Side-chain changes in a minibinder against an HxlR-type helix-turn-helix protein

The starting design was a helical minibinder of 73 residues, modelled against an HTH hxlR-type domain-containing protein from Actinomycetes.

Target sequence: MTRTYDDGCGIAHALDLVGERWALLVVRELLLGPKRFTDLRAGLPGVSANILSQRLRELEAGGIVARTTLPPPAGVAVYALRPRGAELEPVVLALGSWGIRSPTLPRDAHLGVDSVILSLAAQLTHTEPPATYELRLGAYQFAVRLHDGSVDVSRGSAERPEAVITTTPRQLDAIVSGDRTLSDVVATGEASVDGDEDAANRFATYFAPV

Starting binder sequence: MSAEFEKRNKKAWRKIAKKGGEYYEIADELYERIYKPKLEKGASEEAVDRAGEALLQALEYLAENKFEEVKKV

Here is the predicted structure of the unmutated complex.
Amino acid sequence: MTRTYDDGCGIAHALDLVGERWALLVVRELLLGPKRFTDLRAGLPGVSANILSQRLRELEAGGIVARTTLPPPAGVAVYALRPRGAELEPVVLALGSWGIRSPTLPRDAHLGVDSVILSLAAQLTHTEPPATYELRLGAYQFAVRLHDGSVDVSRGSAERPEAVITTTPRQLDAIVSGDRTLSDVVATGEASVDGDEDAANRFATYFAPV
Amino acid sequence: MSAEFEKRNKKAWRKIAKKGGEYYEIADELYERIYKPKLEKGASEEAVDRAGEALLQALEYLAENKFEEVKKV
């Protein structure tokens, strides 16, 4: 069942398309690449299979996501953002920046791999000196490039990273928020570092208050 | 693998998508049980192709039948 605000302004129309519960979070889960249904659901604690499938149908009908299949012999269905849906990236990031500053942010709640990686842009304070890192979070790897006042993230290994930091989503969040130092997290065995030690110790400073 | 395989596969997934909900989870579980182990163990190309055909047959069965009937297979 599709609801509308019957309001011709761009904000109301955007909410007609992506304003349902879970809808923008589904977009968030696809920003770093296509996912199977169960991978989407794993990133959205509490969503029922029926609600998620409903949201995907609505997003597909709205031209925001597309369902495709992997090449044979796998043939498994995946969802991906269409170009119109990918245009929501700056909107999702801006909403995240606004939300992360809330005094009522639930700090003990689930924090997914893609969520913490995407949050780096919201927490970035400077990019001097420019740097490239590889972040390993469980089975996933991300190239993180800091330059020109922005952070660029891609899934996969980094080319010539200054340092490789292996940790968990929760510990990465703690490091970039300043709740823990990288050295403390390494000392407890919850992170490891390979590469330039000075560059690794500098990683958190890109996100520190000025 | 052929144009016929791709046509059957798209049809099966379209029906599964219309059913939604738990049918998606069953389909992904069938992939995990039938196909993925062959890929991870480095099975021959022929074994991987046979797993792909087996998965497609299971997906076609899922697309046409109730959840409980698929679990018996």

All structures and binding outcomes described here were computed, and none was measured in the laboratory.

The binder's first helix lay along the target loop and strand running from Pro72 to Ala77. Its second helix reached from target Ser53, past Phe37, Thr38 and Arg41, to Arg36 and the same loop. Each mutant was made from, and compared with, the best design so far, called the template.

1. W13Y replaced a tryptophan in the binder's first helix that rested against target Thr69, Val76 and Ala77 and hydrogen-bonded to the Gly75 backbone. The predicted binding outlook was negative. The mutant could not be placed reliably on the target. Tyrosine probably could not reproduce the indole's combination of a broad face and a well-placed hydrogen-bond donor.

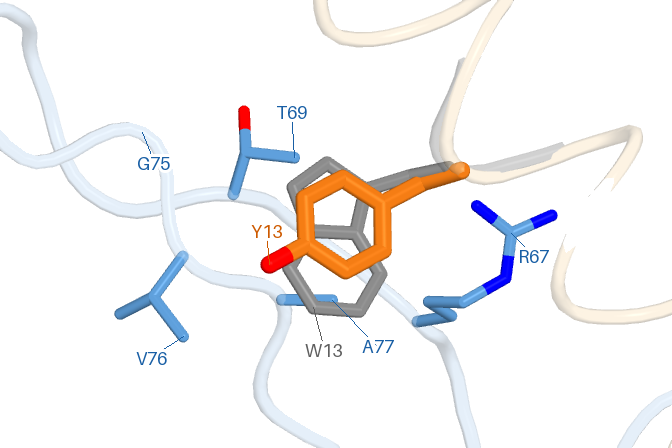
W13Y laid onto the template's pose, with the old side chain in gray, the new one in orange and target residues, including Thr69, Gly75, Val76 and Ala77, in blue. Each close-up shows one of several predicted models, with close polar atoms joined by dashes; some don't hold up in repeat predictions, and the text doesn't count them.

2. D28Y changed a second-helix aspartate that lay against target Arg36 and Thr38 and hydrogen-bonded to both the side chain and backbone of Thr38. The mutant behaved in the prediction as a severely compromised binder. No dependable bound arrangement emerged, which suggested that a bulky, neutral ring could not stand in for the compact carboxylate.

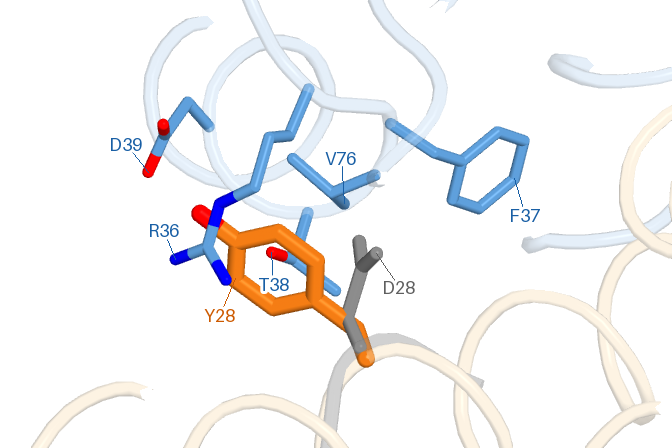
D28Y superimposed on the template's pose, near target Arg36, Phe37 and Thr38.

3. The binder was altered by N9E, at a first-helix asparagine that touched target Gly75 and hydrogen-bonded to its backbone. Its predicted grip was thereby loosened. The new contacts were uncertain, but glutamate is longer, charged and unable to donate a side-chain hydrogen bond, and so may have been a poor partner for exposed backbone.

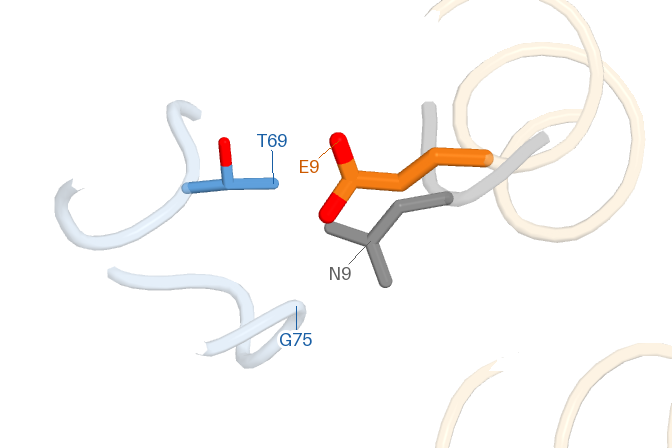
N9E beside target Thr69 and Gly75.

4. G21N added a side chain to a second-helix glycine whose backbone hydrogen-bonded to target Ser53. Taken alone, the change was expected to make binding less tight than the template's. The model settled on no clear placement. The backbone's close approach to the target helix may have left too little room for asparagine.

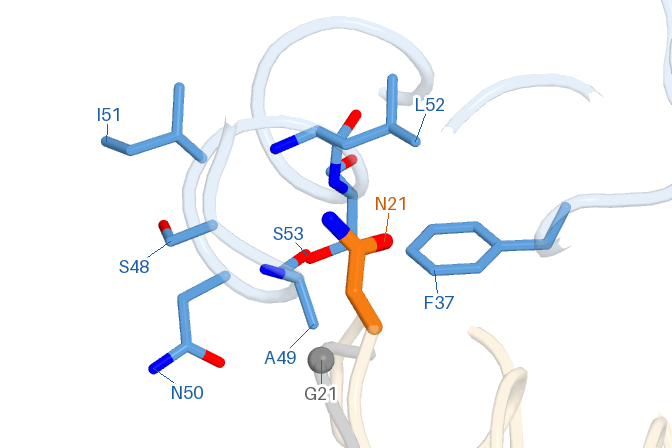
G21N laid onto the template's pose, near target Ala49, Asn50 and Ser53.

5. D28Q put glutamine in place of the binder aspartate that hydrogen-bonded to target Thr38. The computed binding outlook was strongly negative. As with tyrosine, no trustworthy complex was obtained. Hydrogen-bonding ability alone seemed insufficient without aspartate's charge or its particular reach.

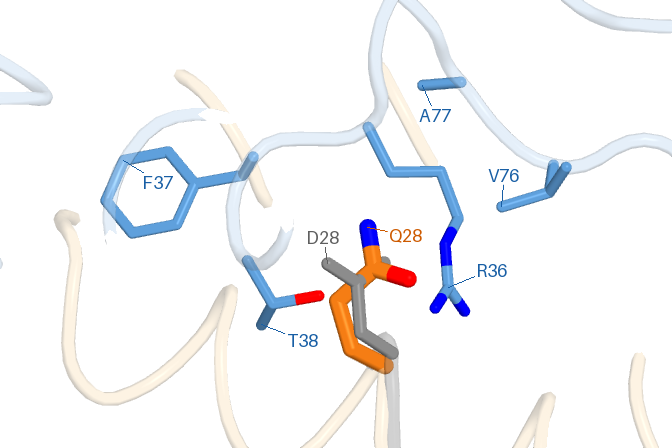
D28Q overlaid on the template's pose, with target Arg36, Phe37 and Thr38.

6. R14D reversed the charge of a first-helix residue that only grazed target Arg67. The mutant behaved in the model as a greatly improved binder and became the template. Asp14 formed a salt bridge with Arg67, so the gain probably came from exchanging repulsion between two arginines for attraction.

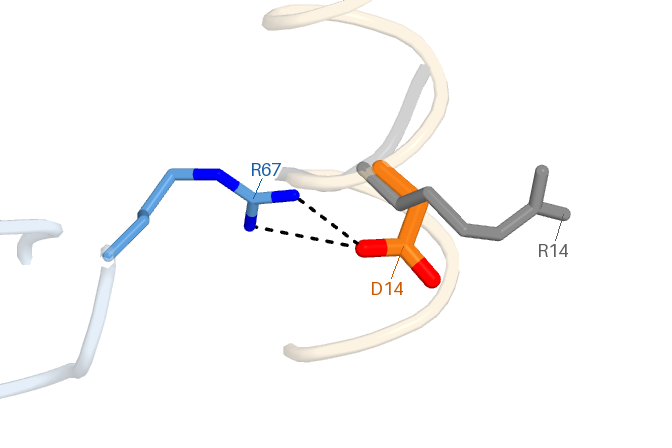
R14D beside target Arg67.

7. The binder was altered by L59F, at a third-helix leucine with no consistent target contact. Its predicted grip stayed about as it was, and the change was not kept. Phe59 did reach target Val76, but this added hydrophobic contact apparently contributed little.

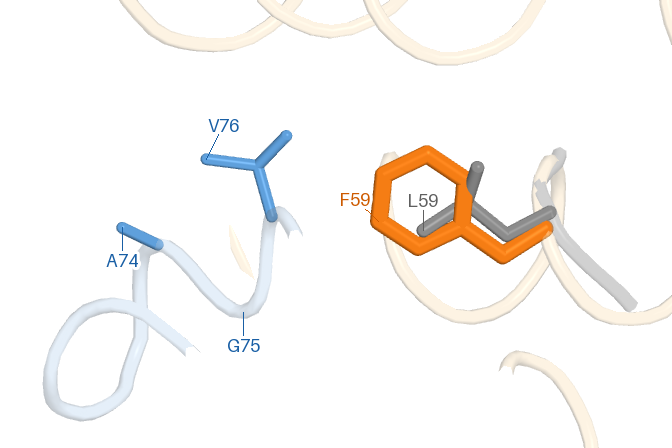
L59F with target Ala74, Gly75 and Val76.

8. N9Y substituted an aromatic ring for the binder asparagine that hydrogen-bonded to target Gly75. On its own, the change was predicted to make binding far less tight than the template's. The mutant's position on the target was unresolved. Tyrosine was plausibly too large to sit so near the target backbone.

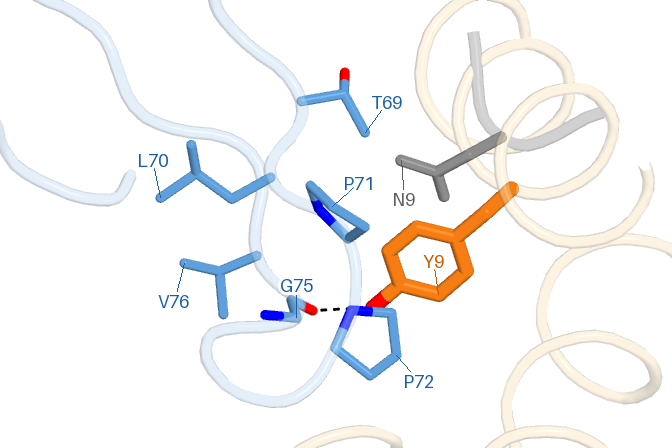
N9Y with target Thr69, Pro72, Gly75 and Val76.

9. N9S shortened the same binder side chain opposite target Gly75. The modelled binding outlook was negative. Ser9 kept a hydrogen bond to the Gly75 backbone but no longer nestled against that residue, while binder Trp13 regained a contact with target Thr69. Together with the glutamate and tyrosine mutants, this suggested that asparagine's size and shape mattered as well as its hydrogen bond.

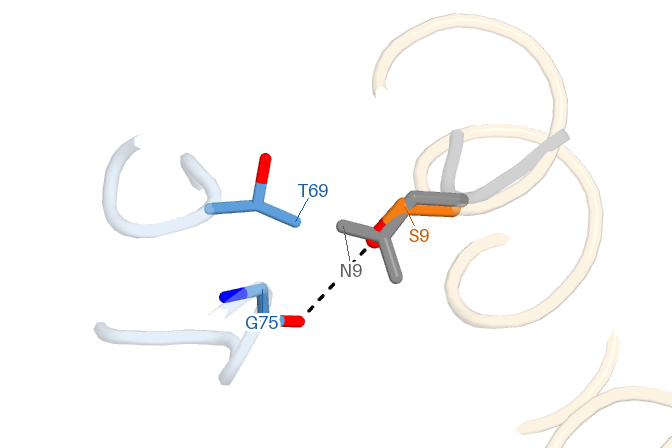
N9S beside target Thr69 and Gly75.

10. E32D removed one methylene from a second-helix glutamate that formed a salt bridge with target Arg36. The mutant behaved as a much improved binder in the prediction and became the template, retaining R14D. Asp32 preserved the salt bridge, the backbone of binder Asp28 gained a hydrogen bond to Arg36, and binder Trp13 met target Thr69. The shorter acid may have held Arg36 in a better position, with less flexibility to lose on binding.

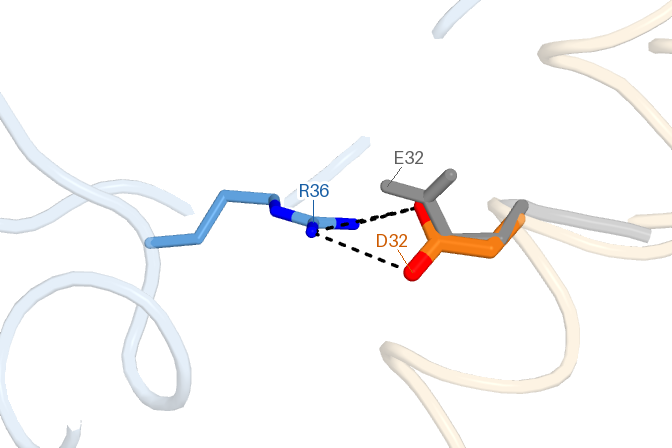
E32D beside target Arg36.

11. The binder was altered by E25L, at a second-helix glutamate that touched target Phe37 and formed a salt bridge with Arg41. Its computed grip was essentially unchanged, and the template kept glutamate. Leu25 lay against target Phe37, Arg41 and Ala49. Elsewhere, the backbone of binder Ala17 gained a hydrogen bond to target Arg57, and binder Leu55 and Leu59 reached target Gly75. Binder Asn9, however, lost its bond to Gly75, and Trp13 left target Thr69. These gains and losses may have roughly cancelled.

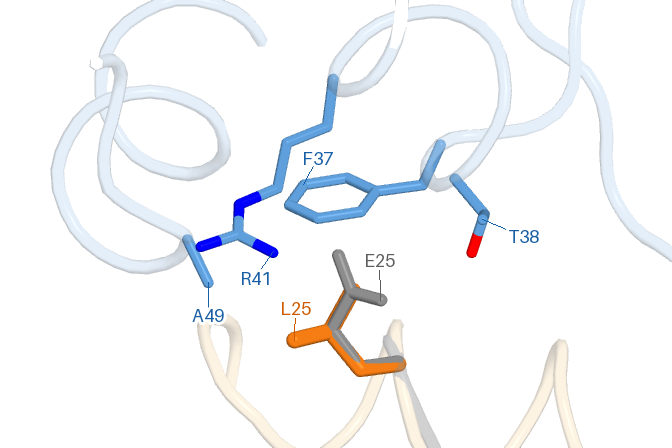
E25L among target Phe37, Thr38, Arg41 and Ala49.

12. Y35I replaced a second-helix tyrosine that covered target Pro73 and Ala74 and hydrogen-bonded to the Ala74 backbone. Taken alone, this mutant was expected to bind less tightly than the template. Ile35 scarcely reached Pro73, and binder Phe5 lost contact with that proline. New contacts from binder Tyr31 to Ala74 and binder Val48 to Pro73 apparently did not compensate. Aromatic rings stack well on proline, which may explain the preference for tyrosine.

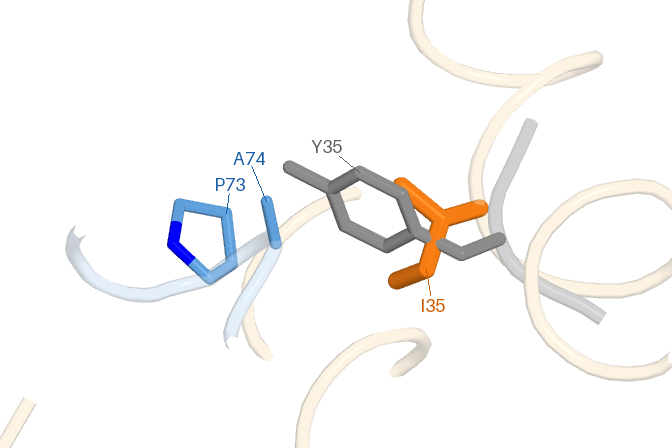
Y35I beside target Pro73 and Ala74.

13. G20A added a methyl group to the loop glycine just before the binder's second helix, which only brushed target Ser53 and Arg57. The predicted binding outlook was sharply negative. No reliable complex emerged, and the glycine's slight contacts did not explain so large an effect. The turn may have required backbone angles that are unfavorable for alanine.

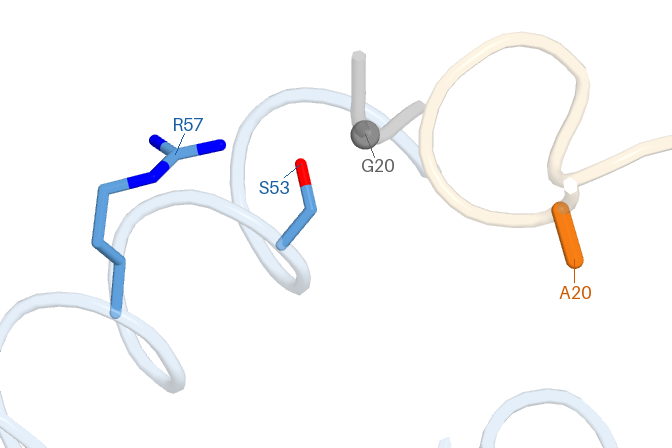
G20A laid onto the template's pose, near target Ser53 and Arg57.

14. D28Y was made again, now in a template where binder Asp28 had a backbone hydrogen bond to target Arg36 in addition to its bonds to Thr38. The mutant behaved in the model as a badly compromised binder. Its placement was again uncertain, implying that Asp14 and Asp32 could not make up for the loss of this aspartate.

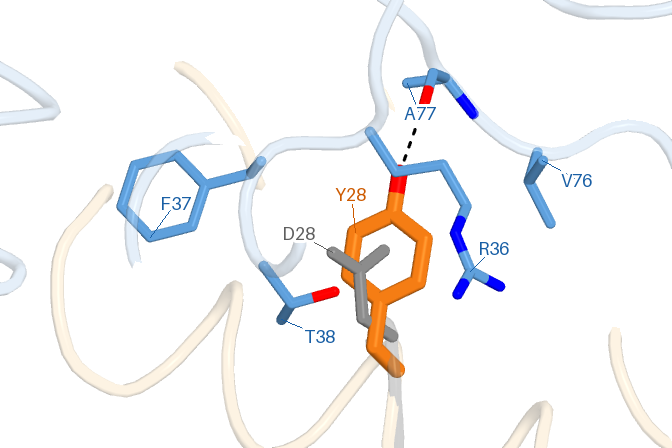
D28Y with target Arg36, Phe37, Thr38 and Val76.

15. The binder was altered by Y24L, at a second-helix tyrosine that leaned on target Phe37 and Tyr79 and hydrogen-bonded to the latter. Its predicted grip was thereby tightened, and the change joined R14D and E32D in the template. Leu24 retained only the Phe37 contact. Binder Glu25 now touched target Thr38, and binder Tyr31 met target Ala74 and hydrogen-bonded to its backbone. Meanwhile, binder Phe5 left target Pro72 and Pro73, and binder Asn9 lost its packing against target Gly75. The smaller side chain may have let the second helix settle more favorably.

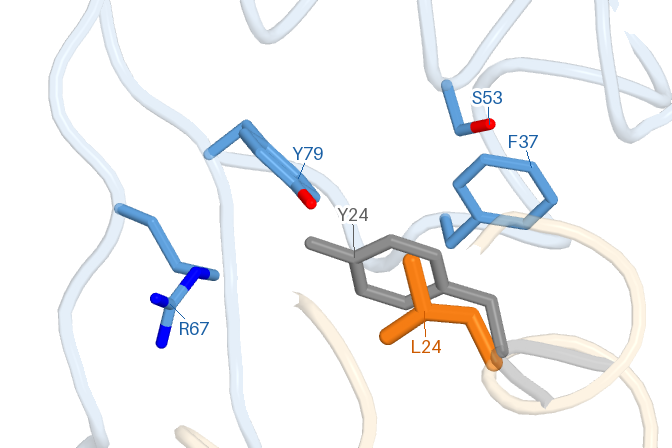
Y24L with target Phe37, Ser53, Arg67 and Tyr79.

16. D28T introduced a short, branched, polar residue where the binder's aspartate touched target Arg36 and hydrogen-bonded to Thr38. By itself, the change was predicted to make binding much less tight than the template's. No contacts could be assigned with confidence. Threonine, glutamine and tyrosine differ widely in size but all lack a carboxylate, the likeliest common reason for their outcomes.

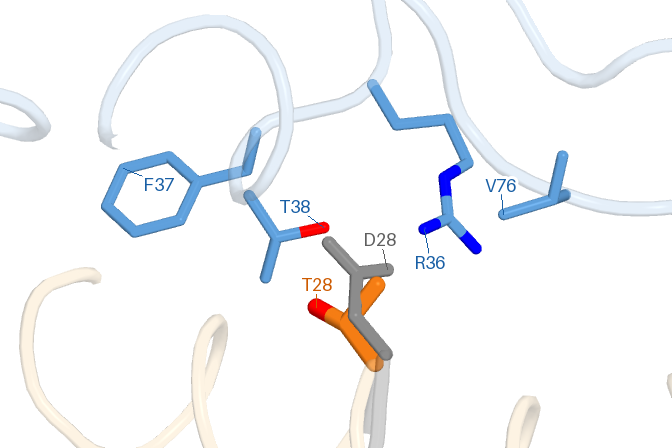
D28T with target Arg36, Phe37, Thr38 and Val76.

17. E22D shortened a glutamate near the start of the binder's second helix that made only glancing contact with target Ala49 and Asn50. The computed binding outlook was strongly negative. The mutant had no well-defined bound position, and the old contacts offered little explanation. Aspartate may have disturbed the local helix geometry, although the same substitution had been favored at binder position 32.

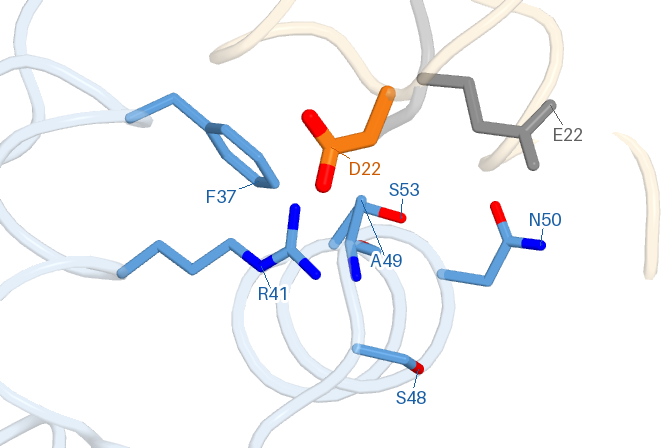
E22D superimposed on the template's pose, near target Ala49, Asn50 and Ser53.

The best design overall was R14D/Y24L/E32D, whose predicted binding ranked far above that of the starting design.

Final binder sequence: MSAEFEKRNKKAWDKIAKKGGEYLEIADELYDRIYKPKLEKGASEEAVDRAGEALLQALEYLAENKFEEVKKV

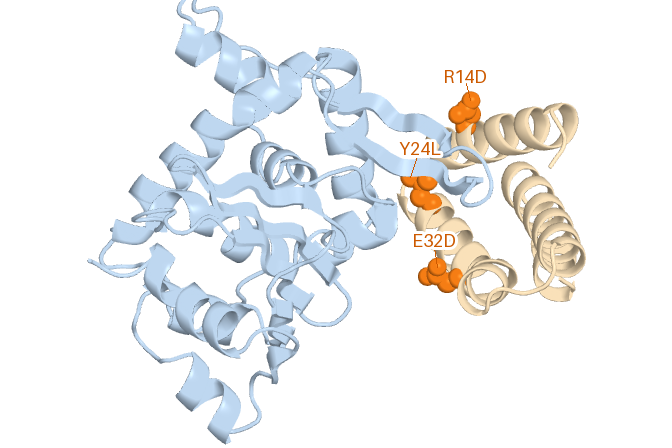
The whole final complex, with the target in pale blue, the binder in pale orange and the side chains changed by R14D/Y24L/E32D as orange spheres.

The predictions favored a binder that met this target's arginines with acids: Asp14 opposite target Arg67, Asp32 opposite target Arg36, and Asp28 lying against Arg36 while hydrogen-bonding to target Thr38. Binder Glu25 also paired with target Arg41, although leucine served about equally well there. Against target Phe37, leucine was preferred to tyrosine at binder position 24.

Along the target stretch from Pro73 to Ala77, the predictions favored side chains that combined close fit with hydrogen bonds to the backbone. These were the binder's Asn9, Trp13 and Tyr35, accompanied by Tyr31, which was never varied. They argued against neutral replacements for binder Asp28, arginine at 14, smaller side chains at 13 and 35, resizing Asn9, adding side chains to Gly20 or Gly21, and shortening Glu22.